The target is eukaryotic ribosomal protein S8.

Target sequence: MKNTLWNISADLKNSQISRRNFMYQQKTKLIIAFLDILWDEGFILGYKIYSADSNILKIFLKYKNGNPVINSVKPISKPSQQIYYSVSQLWKLDSKKNLIILTTSKGLMTVNECKRAQIGGKPLFIIR

Starting minibinder sequence: MTLEEKLEAFIELWDEFDKYLEENKGDYGDAELEEFTQKFIKRLEEVKKDPKLAKAYIEWVRNN

All structures and binding effects described here come from computation rather than experiment.

The first variant takes the starting design as its template and mutates tryptophan 14 to phenylalanine, phenylalanine 17 to tyrosine and leucine 33 to isoleucine. In binder helix 1, Trp14 lies against target Leu45, Gly46, Lys48 and Phe60, and Phe17 against target Leu45 and Phe60; binder Leu33 makes no lasting contact. With these mutations installed, the binder is predicted to be about equivalent. Phe14 exchanges target Leu45 and Lys48 for Trp39 and Tyr47, while binder Tyr17 keeps its partners, suggesting that this surface accepts different aromatic rings. The template is unchanged.

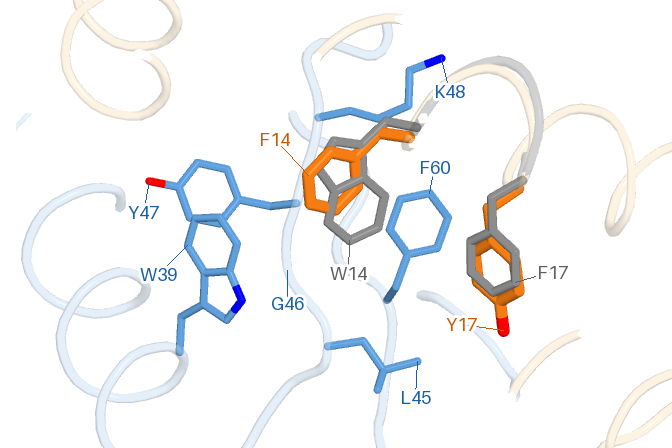
Tryptophan 14 to phenylalanine and phenylalanine 17 to tyrosine, with old side chains gray, new ones orange and target residues, including Trp39, Leu45 and Phe60, blue. Only one of the repeated predictions is pictured each time, with dashes for its possible hydrogen bonds; the text follows the consensus of the predictions, so the two can differ.

Variant 2 mutates tyrosine 28 to phenylalanine, leucine 44 to phenylalanine and proline 51 to lysine. Loop residue Tyr28 touches target Asn21 and Tyr63 and hydrogen-bonds to the target Leu61 backbone; binder Leu44 meets target Trp39 and Leu45. When these mutations enter the template, predicted binding is essentially unchanged, and they are not kept. Both phenylalanines lose steady contact, and position 51 has none either way, so the lost interactions appear dispensable here.

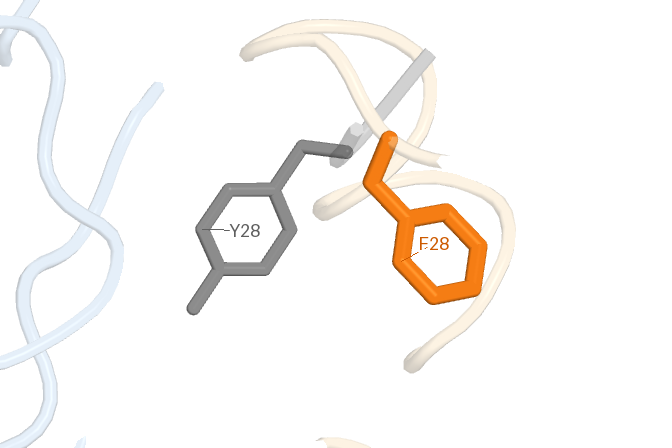
Tyrosine 28 to phenylalanine, with the old binder superimposed on the new pose.

Variant 3 mutates isoleucine 41 to proline, valine 47 to alanine and asparagine 64 to glutamate. Ile41 rests on target Leu45, the backbone of binder Asn64 hydrogen-bonds to target Lys27, and binder Val47 has no steady partner. As for this combination, the binder ends up with far worse predicted binding. It cannot be placed reliably on the target, plausibly because proline disrupts helix 2.

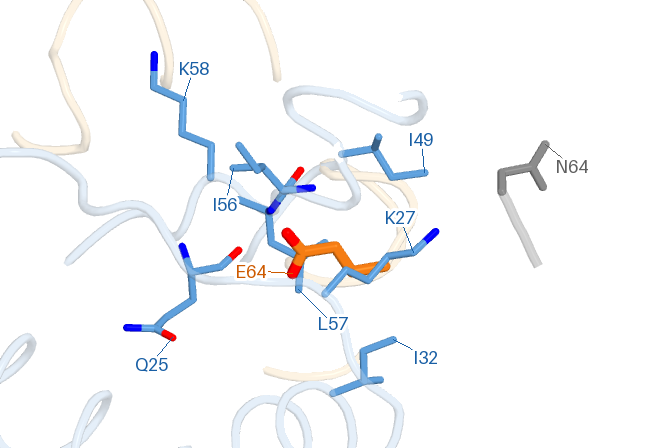
Asparagine 64 to glutamate, overlaid on the template's pose near target Lys27, Ile32 and Ile49.

Variant 4 mutates phenylalanine 10 to aspartate, aspartate 18 to serine and lysine 48 to asparagine. Phe10 touches target Trp39. Binder Asp18 forms salt bridges with target Lys48 and Lys58, while the binder's own Lys48 contacts target Trp39 and Asp40. With these installed, the binder is expected to be far inferior. No reliable complex emerges; lost salt bridges and a charge at a hydrophobic position could both contribute.

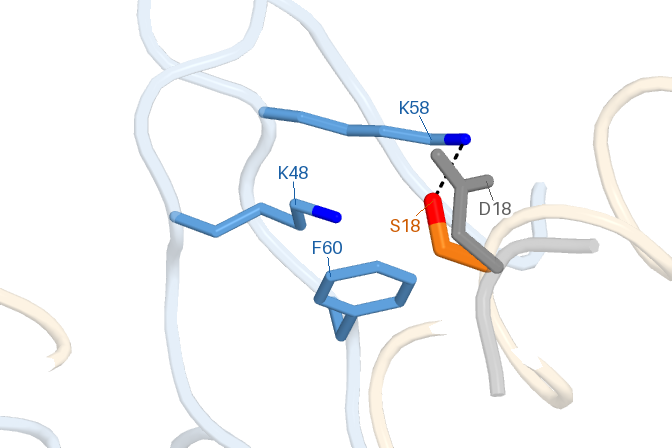
Aspartate 18 to serine, beside target Lys48, Lys58 and Phe60.

Variant 5 mutates phenylalanine 10 to glutamine, lysine 48 to glutamate and tyrosine 57 to leucine. All three original residues touch target Trp39, and binder Tyr57 also hydrogen-bonds to the target Tyr47 backbone. When these are introduced, modelled binding is greatly weakened. The binding geometry is uncertain, but target Trp39 would lose aromatic neighbors, and the glutamate may repel target Asp40.

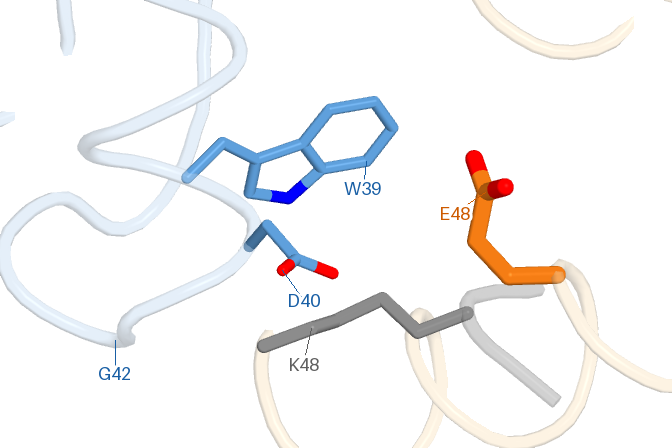
Lysine 48 to glutamate, overlaid on the template's pose near target Trp39, Asp40 and Gly42.

Variant 6 mutates tryptophan 14 to phenylalanine, lysine 52 to glutamate and isoleucine 58 to arginine. Trp14 covers the patch around target Gly46; in binder helix 3, Ile58 touches target Asp36 and Lys52 has no steady partner. As for these changes, the binder is predicted to bind about as well as before, so the template stays. Phe14 again reaches target Trp39. Binder Arg58 forms salt bridges with target Asp36 and Asp40, and binder Arg62 gains one with Asp36. The contacts do not explain why these pairings bring no net gain.

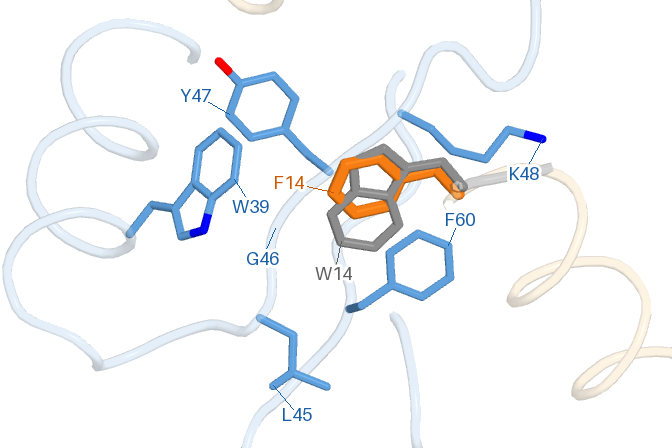
Tryptophan 14 to phenylalanine, near target Trp39, Gly46 and Phe60.

Variant 7 mutates aspartate 15 to proline, tyrosine 57 to aspartate and arginine 62 to tyrosine. The original residues respectively engage target Lys48, target Trp39 and Tyr47, and target Ile32. With these installed, the binder proves far inferior in the prediction. Its placement is unresolved. Proline may distort helix 1, and aspartate puts a negative charge where a ring lay, near the target's acidic helix.

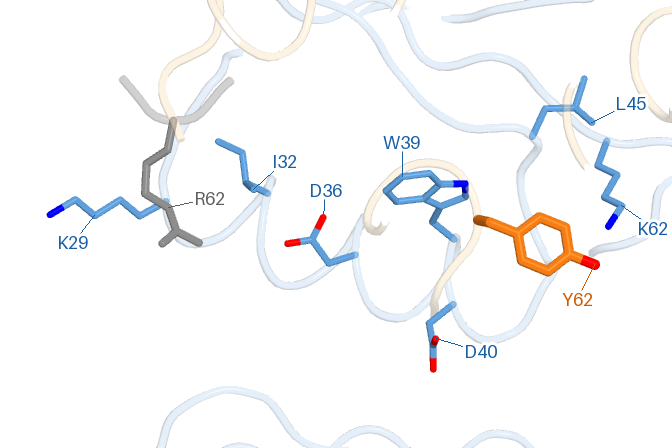
Arginine 62 to tyrosine, overlaid on the template's pose near target Lys29, Ile32 and Asp36.

Variant 8 mutates phenylalanine 10 to leucine, tyrosine 28 to aspartate and lysine 52 to glutamate. Binder Phe10 touches target Trp39, and binder Tyr28 reaches target Asn21, Leu61 and Tyr63. When these mutations enter the template, computed binding is sharply weakened. Leu10 and Glu52 make no steady contact, and Asp28 only grazes target Asn21. Removing two aromatic contacts at once may be responsible, although no mutation is isolated.

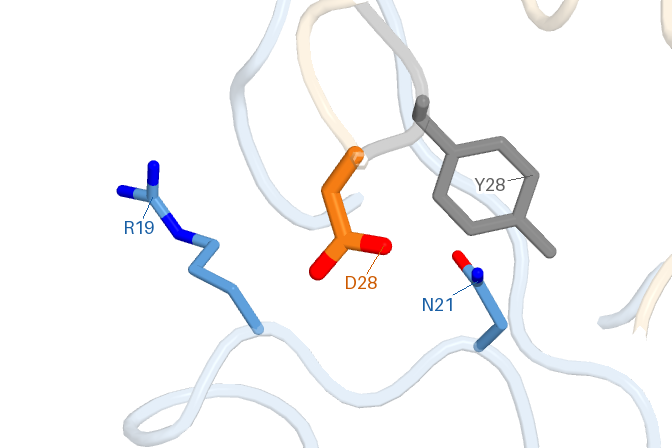
Tyrosine 28 to aspartate near target Arg19 and Asn21, with the old binder superimposed on the new pose.

Variant 9 mutates tyrosine 57 to phenylalanine, tryptophan 60 to isoleucine and asparagine 64 to leucine. Tyr57 touches target Trp39 and bonds to the target Tyr47 backbone; binder Trp60 and Asn64 meet target Ile49 and Lys27, respectively. As for this set, the binder ends up with much poorer predicted binding. No dependable complex is obtained. Losing the tyrosine hydroxyl and the broad tryptophan ring could loosen helix 3 from the target strand.

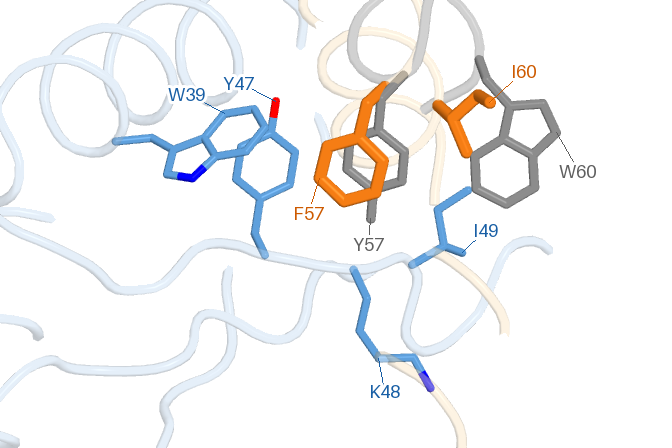
Tyrosine 57 to phenylalanine and tryptophan 60 to isoleucine, overlaid on the template's pose near target Trp39, Tyr47 and Ile49.

Variant 10, still made from the starting design, mutates phenylalanine 10 to leucine, tryptophan 14 to phenylalanine and phenylalanine 17 to tyrosine. Together, the original rings cover target Trp39, Leu45, Gly46, Lys48 and Phe60. With these installed, the binder is predicted to be superior and becomes the template. Leu10 only brushes target Trp39, but binder Phe14 now lies against it, and Tyr17 preserves its predecessor's contacts. Binder Leu21 gains target Asn21, and binder Tyr28 gains target Arg19 and Gly66. Since variants 1 and 8 contain parts of this set without benefit, the combination probably matters, perhaps because Phe14 compensates for the smaller Leu10.

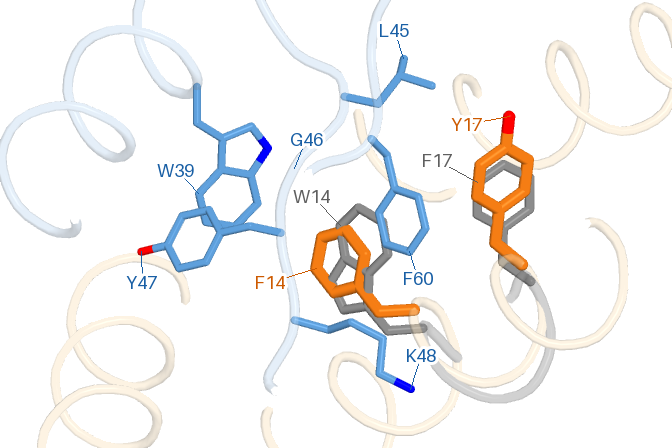
Tryptophan 14 to phenylalanine and phenylalanine 17 to tyrosine, near target Trp39, Leu45, Gly46 and Phe60.

Variant 11 mutates aspartate 27 to proline, alanine 54 to isoleucine and isoleucine 58 to lysine. Asp27 grazes target Asn21, binder Ala54 has no steady contact, and binder Ile58 touches target Asp36. When these are introduced, predicted binding is improved, and this variant becomes the template. Ile54 and Lys58 both reach target Trp39, and binder Lys58 and Arg62 form salt bridges with target Asp40 and Asp36, respectively. Binder Pro27 skims target Arg19. Similar salt bridges accompany no gain in variant 6, so added hydrophobic contact or a stiffer loop may contribute.

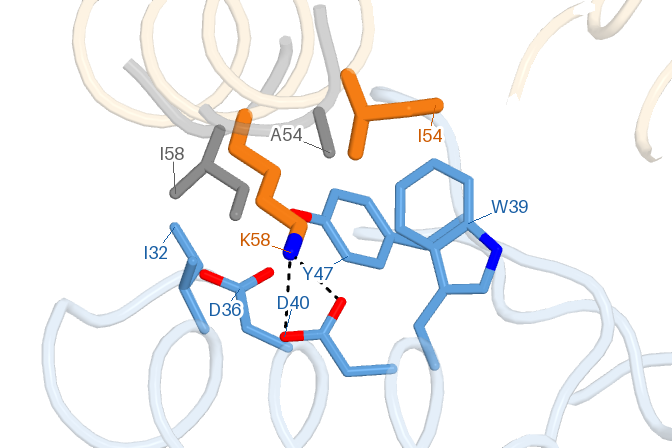
Isoleucine 58 to lysine and alanine 54 to isoleucine, near target Asp36, Trp39 and Asp40.

Variant 12 mutates tyrosine 20 to phenylalanine, lysine 25 to alanine and proline 51 to lysine. None of the original residues steadily contacts the target. As for these mutations, the binder is expected to bind about as well as before, and they are not retained. The replacements also stay off the interface, which probably explains their neutrality.

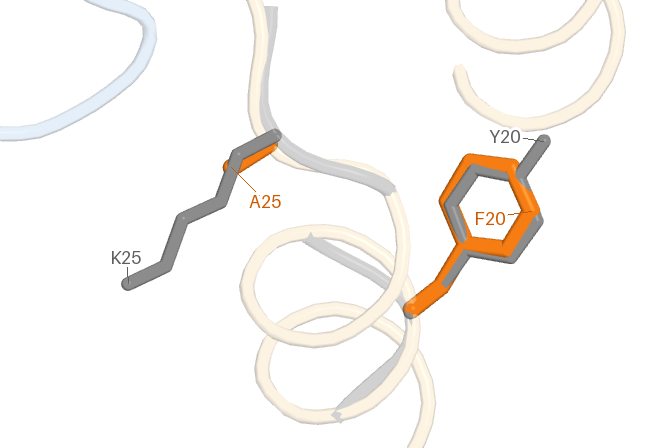
Tyrosine 20 to phenylalanine and lysine 25 to alanine, with no target residue near enough to draw.

Variant 13 mutates tyrosine 28 to glutamate, isoleucine 54 to valine and lysine 55 to arginine. Tyr28 contacts target Arg19, Tyr63 and Gly66, binder Ile54 meets target Trp39, and binder Lys55 has no steady partner. With these installed, the binder is predicted to be roughly equivalent, leaving the template in place. Val54 still reaches target Trp39, whereas binder Glu28 and Arg55 make no lasting contact. As in variant 2, the tyrosine's contacts seem expendable.

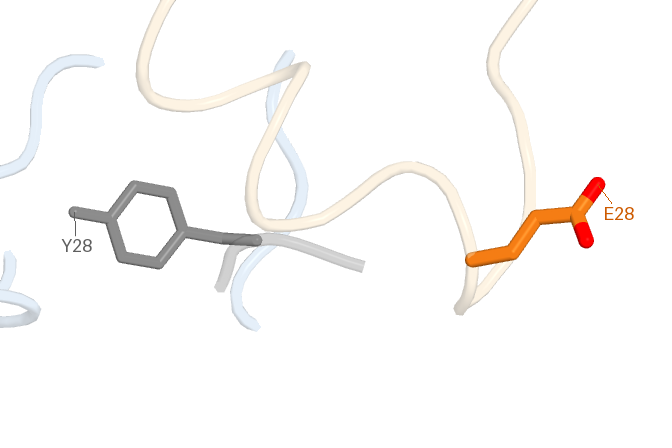
Tyrosine 28 to glutamate, with the old binder superimposed on the new pose.

Variant 14 mutates tyrosine 17 to aspartate, aspartate 18 to glutamine and leucine 44 to glutamate. Tyr17 covers target Leu45 and Phe60, binder Asp18 pairs with target Lys48 and Lys58, and binder Leu44 now only brushes target Leu45. When these enter the template, predicted binding is greatly weakened. Asp17 retains only target Phe60, and binder Gln18 trades both salt bridges for a hydrogen bond to target Lys48. Binder Glu44 pairs with target Lys62, but lost charge pairing and acidic groups around hydrophobic target Leu45 probably outweigh this.

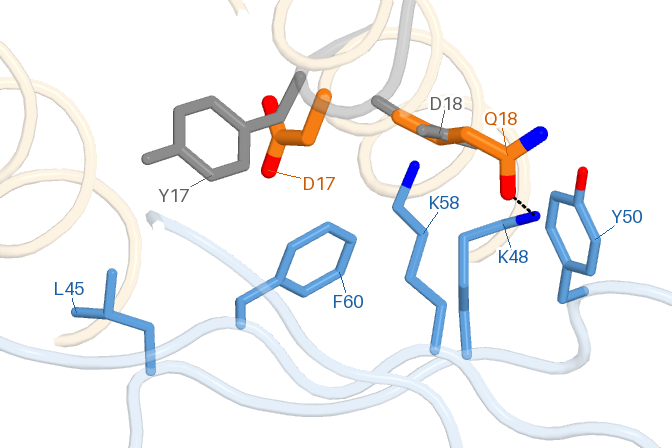
Aspartate 18 to glutamine and tyrosine 17 to aspartate, near target Leu45, Lys48, Lys58 and Phe60.

Variant 15 mutates leucine 33 to isoleucine, glutamate 34 to alanine and arginine 62 to lysine. Leu33 grazes target Asn21, binder Glu34 has no steady contact, and binder Arg62 engages target Ile32 and Asp36. As for this set, the binder ends up with about the same computed binding, and the template stands. Lys62 keeps target Ile32 but loses the salt bridge to Asp36, suggesting that this pairing is not essential.

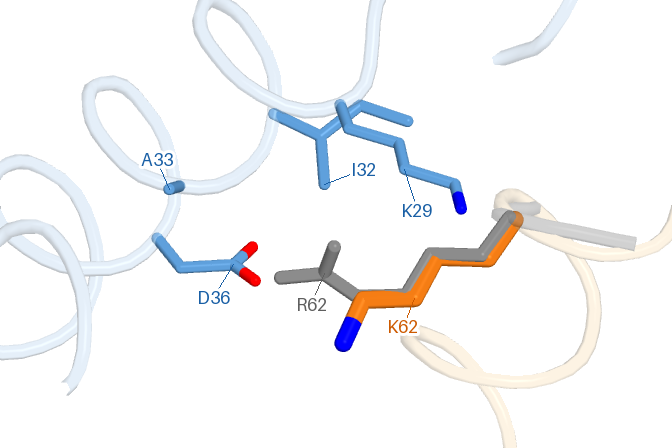
Arginine 62 to lysine, near target Lys29, Ile32, Ala33 and Asp36.

Variant 16 mutates phenylalanine 14 to valine, leucine 21 to phenylalanine and arginine 62 to methionine. Phe14 touches target Trp39, Gly46 and Phe60; binder Leu21 meets target Asn21 and Phe60; binder Arg62 engages target Ile32 and Asp36. With these installed, the binder is predicted to be far inferior. Val14 reaches only target Lys48 and Phe60, binder Phe21 loses target Phe60, and binder Met62 touches target Lys29 and Ile32 without a salt bridge. Valine is plausibly too short to span the aromatic patch, though the other mutations may share the blame.

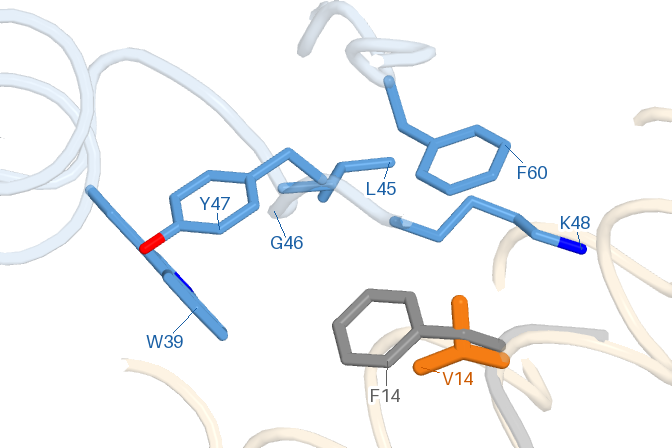
Phenylalanine 14 to valine, near target Trp39, Gly46, Lys48 and Phe60.

The best design is variant 11, which is predicted to bind far better than the starting design. It carries Leu10, Phe14 and Tyr17 from variant 10, together with Pro27, Ile54 and Lys58.

Final sequence: MTLEEKLEALIELFDEYDKYLEENKGPYGDAELEEFTQKFIKRLEEVKKDPKLIKAYKEWVRNN

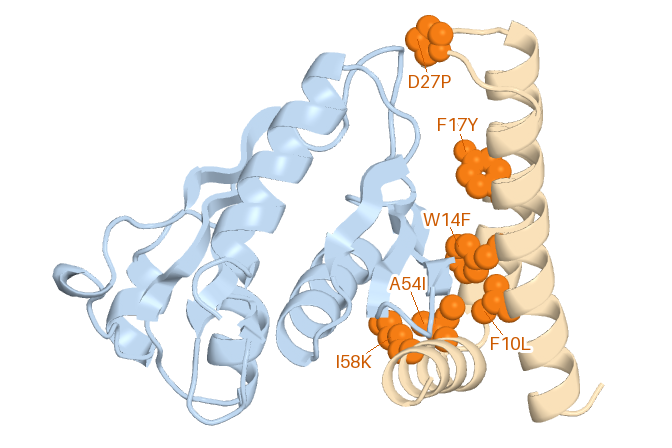
The final complex, with the target pale blue, the binder pale orange and side chains that differ from the start as orange spheres.

The predictions favor a binder that covers the hydrophobic surface formed by target Trp39, Leu45 and Phe60. On the binder, this means aromatic rings at positions 14 and 17, supported by Leu21, Phe40 and Ile41, and a branched hydrophobic residue such as isoleucine or valine at 54. Binder Tyr57, Trp60 and Val61 extend this cover to target Tyr47 and Ile49. Every variant that replaces Tyr57 fares far worse, although always alongside other mutations.

Around this center, the predictions favor complementary charge: acidic binder residues at 15, 18 and 22 facing target Lys48 and Lys58, and basic binder residues at 58 and 62 near target Asp36 and Asp40. Binder positions 20, 25, 33, 34, 51 and 55 accept the substitutions tried, and position 28 can lose its contacts in some combinations. Because mutations come in groups, the liabilities are inferred, but the predictions argue against prolines in the middle of helices 1 and 2, charged or small polar residues at hydrophobic positions 10, 17, 44 and 57, a small side chain at 14, and loss of the negative charge at 18.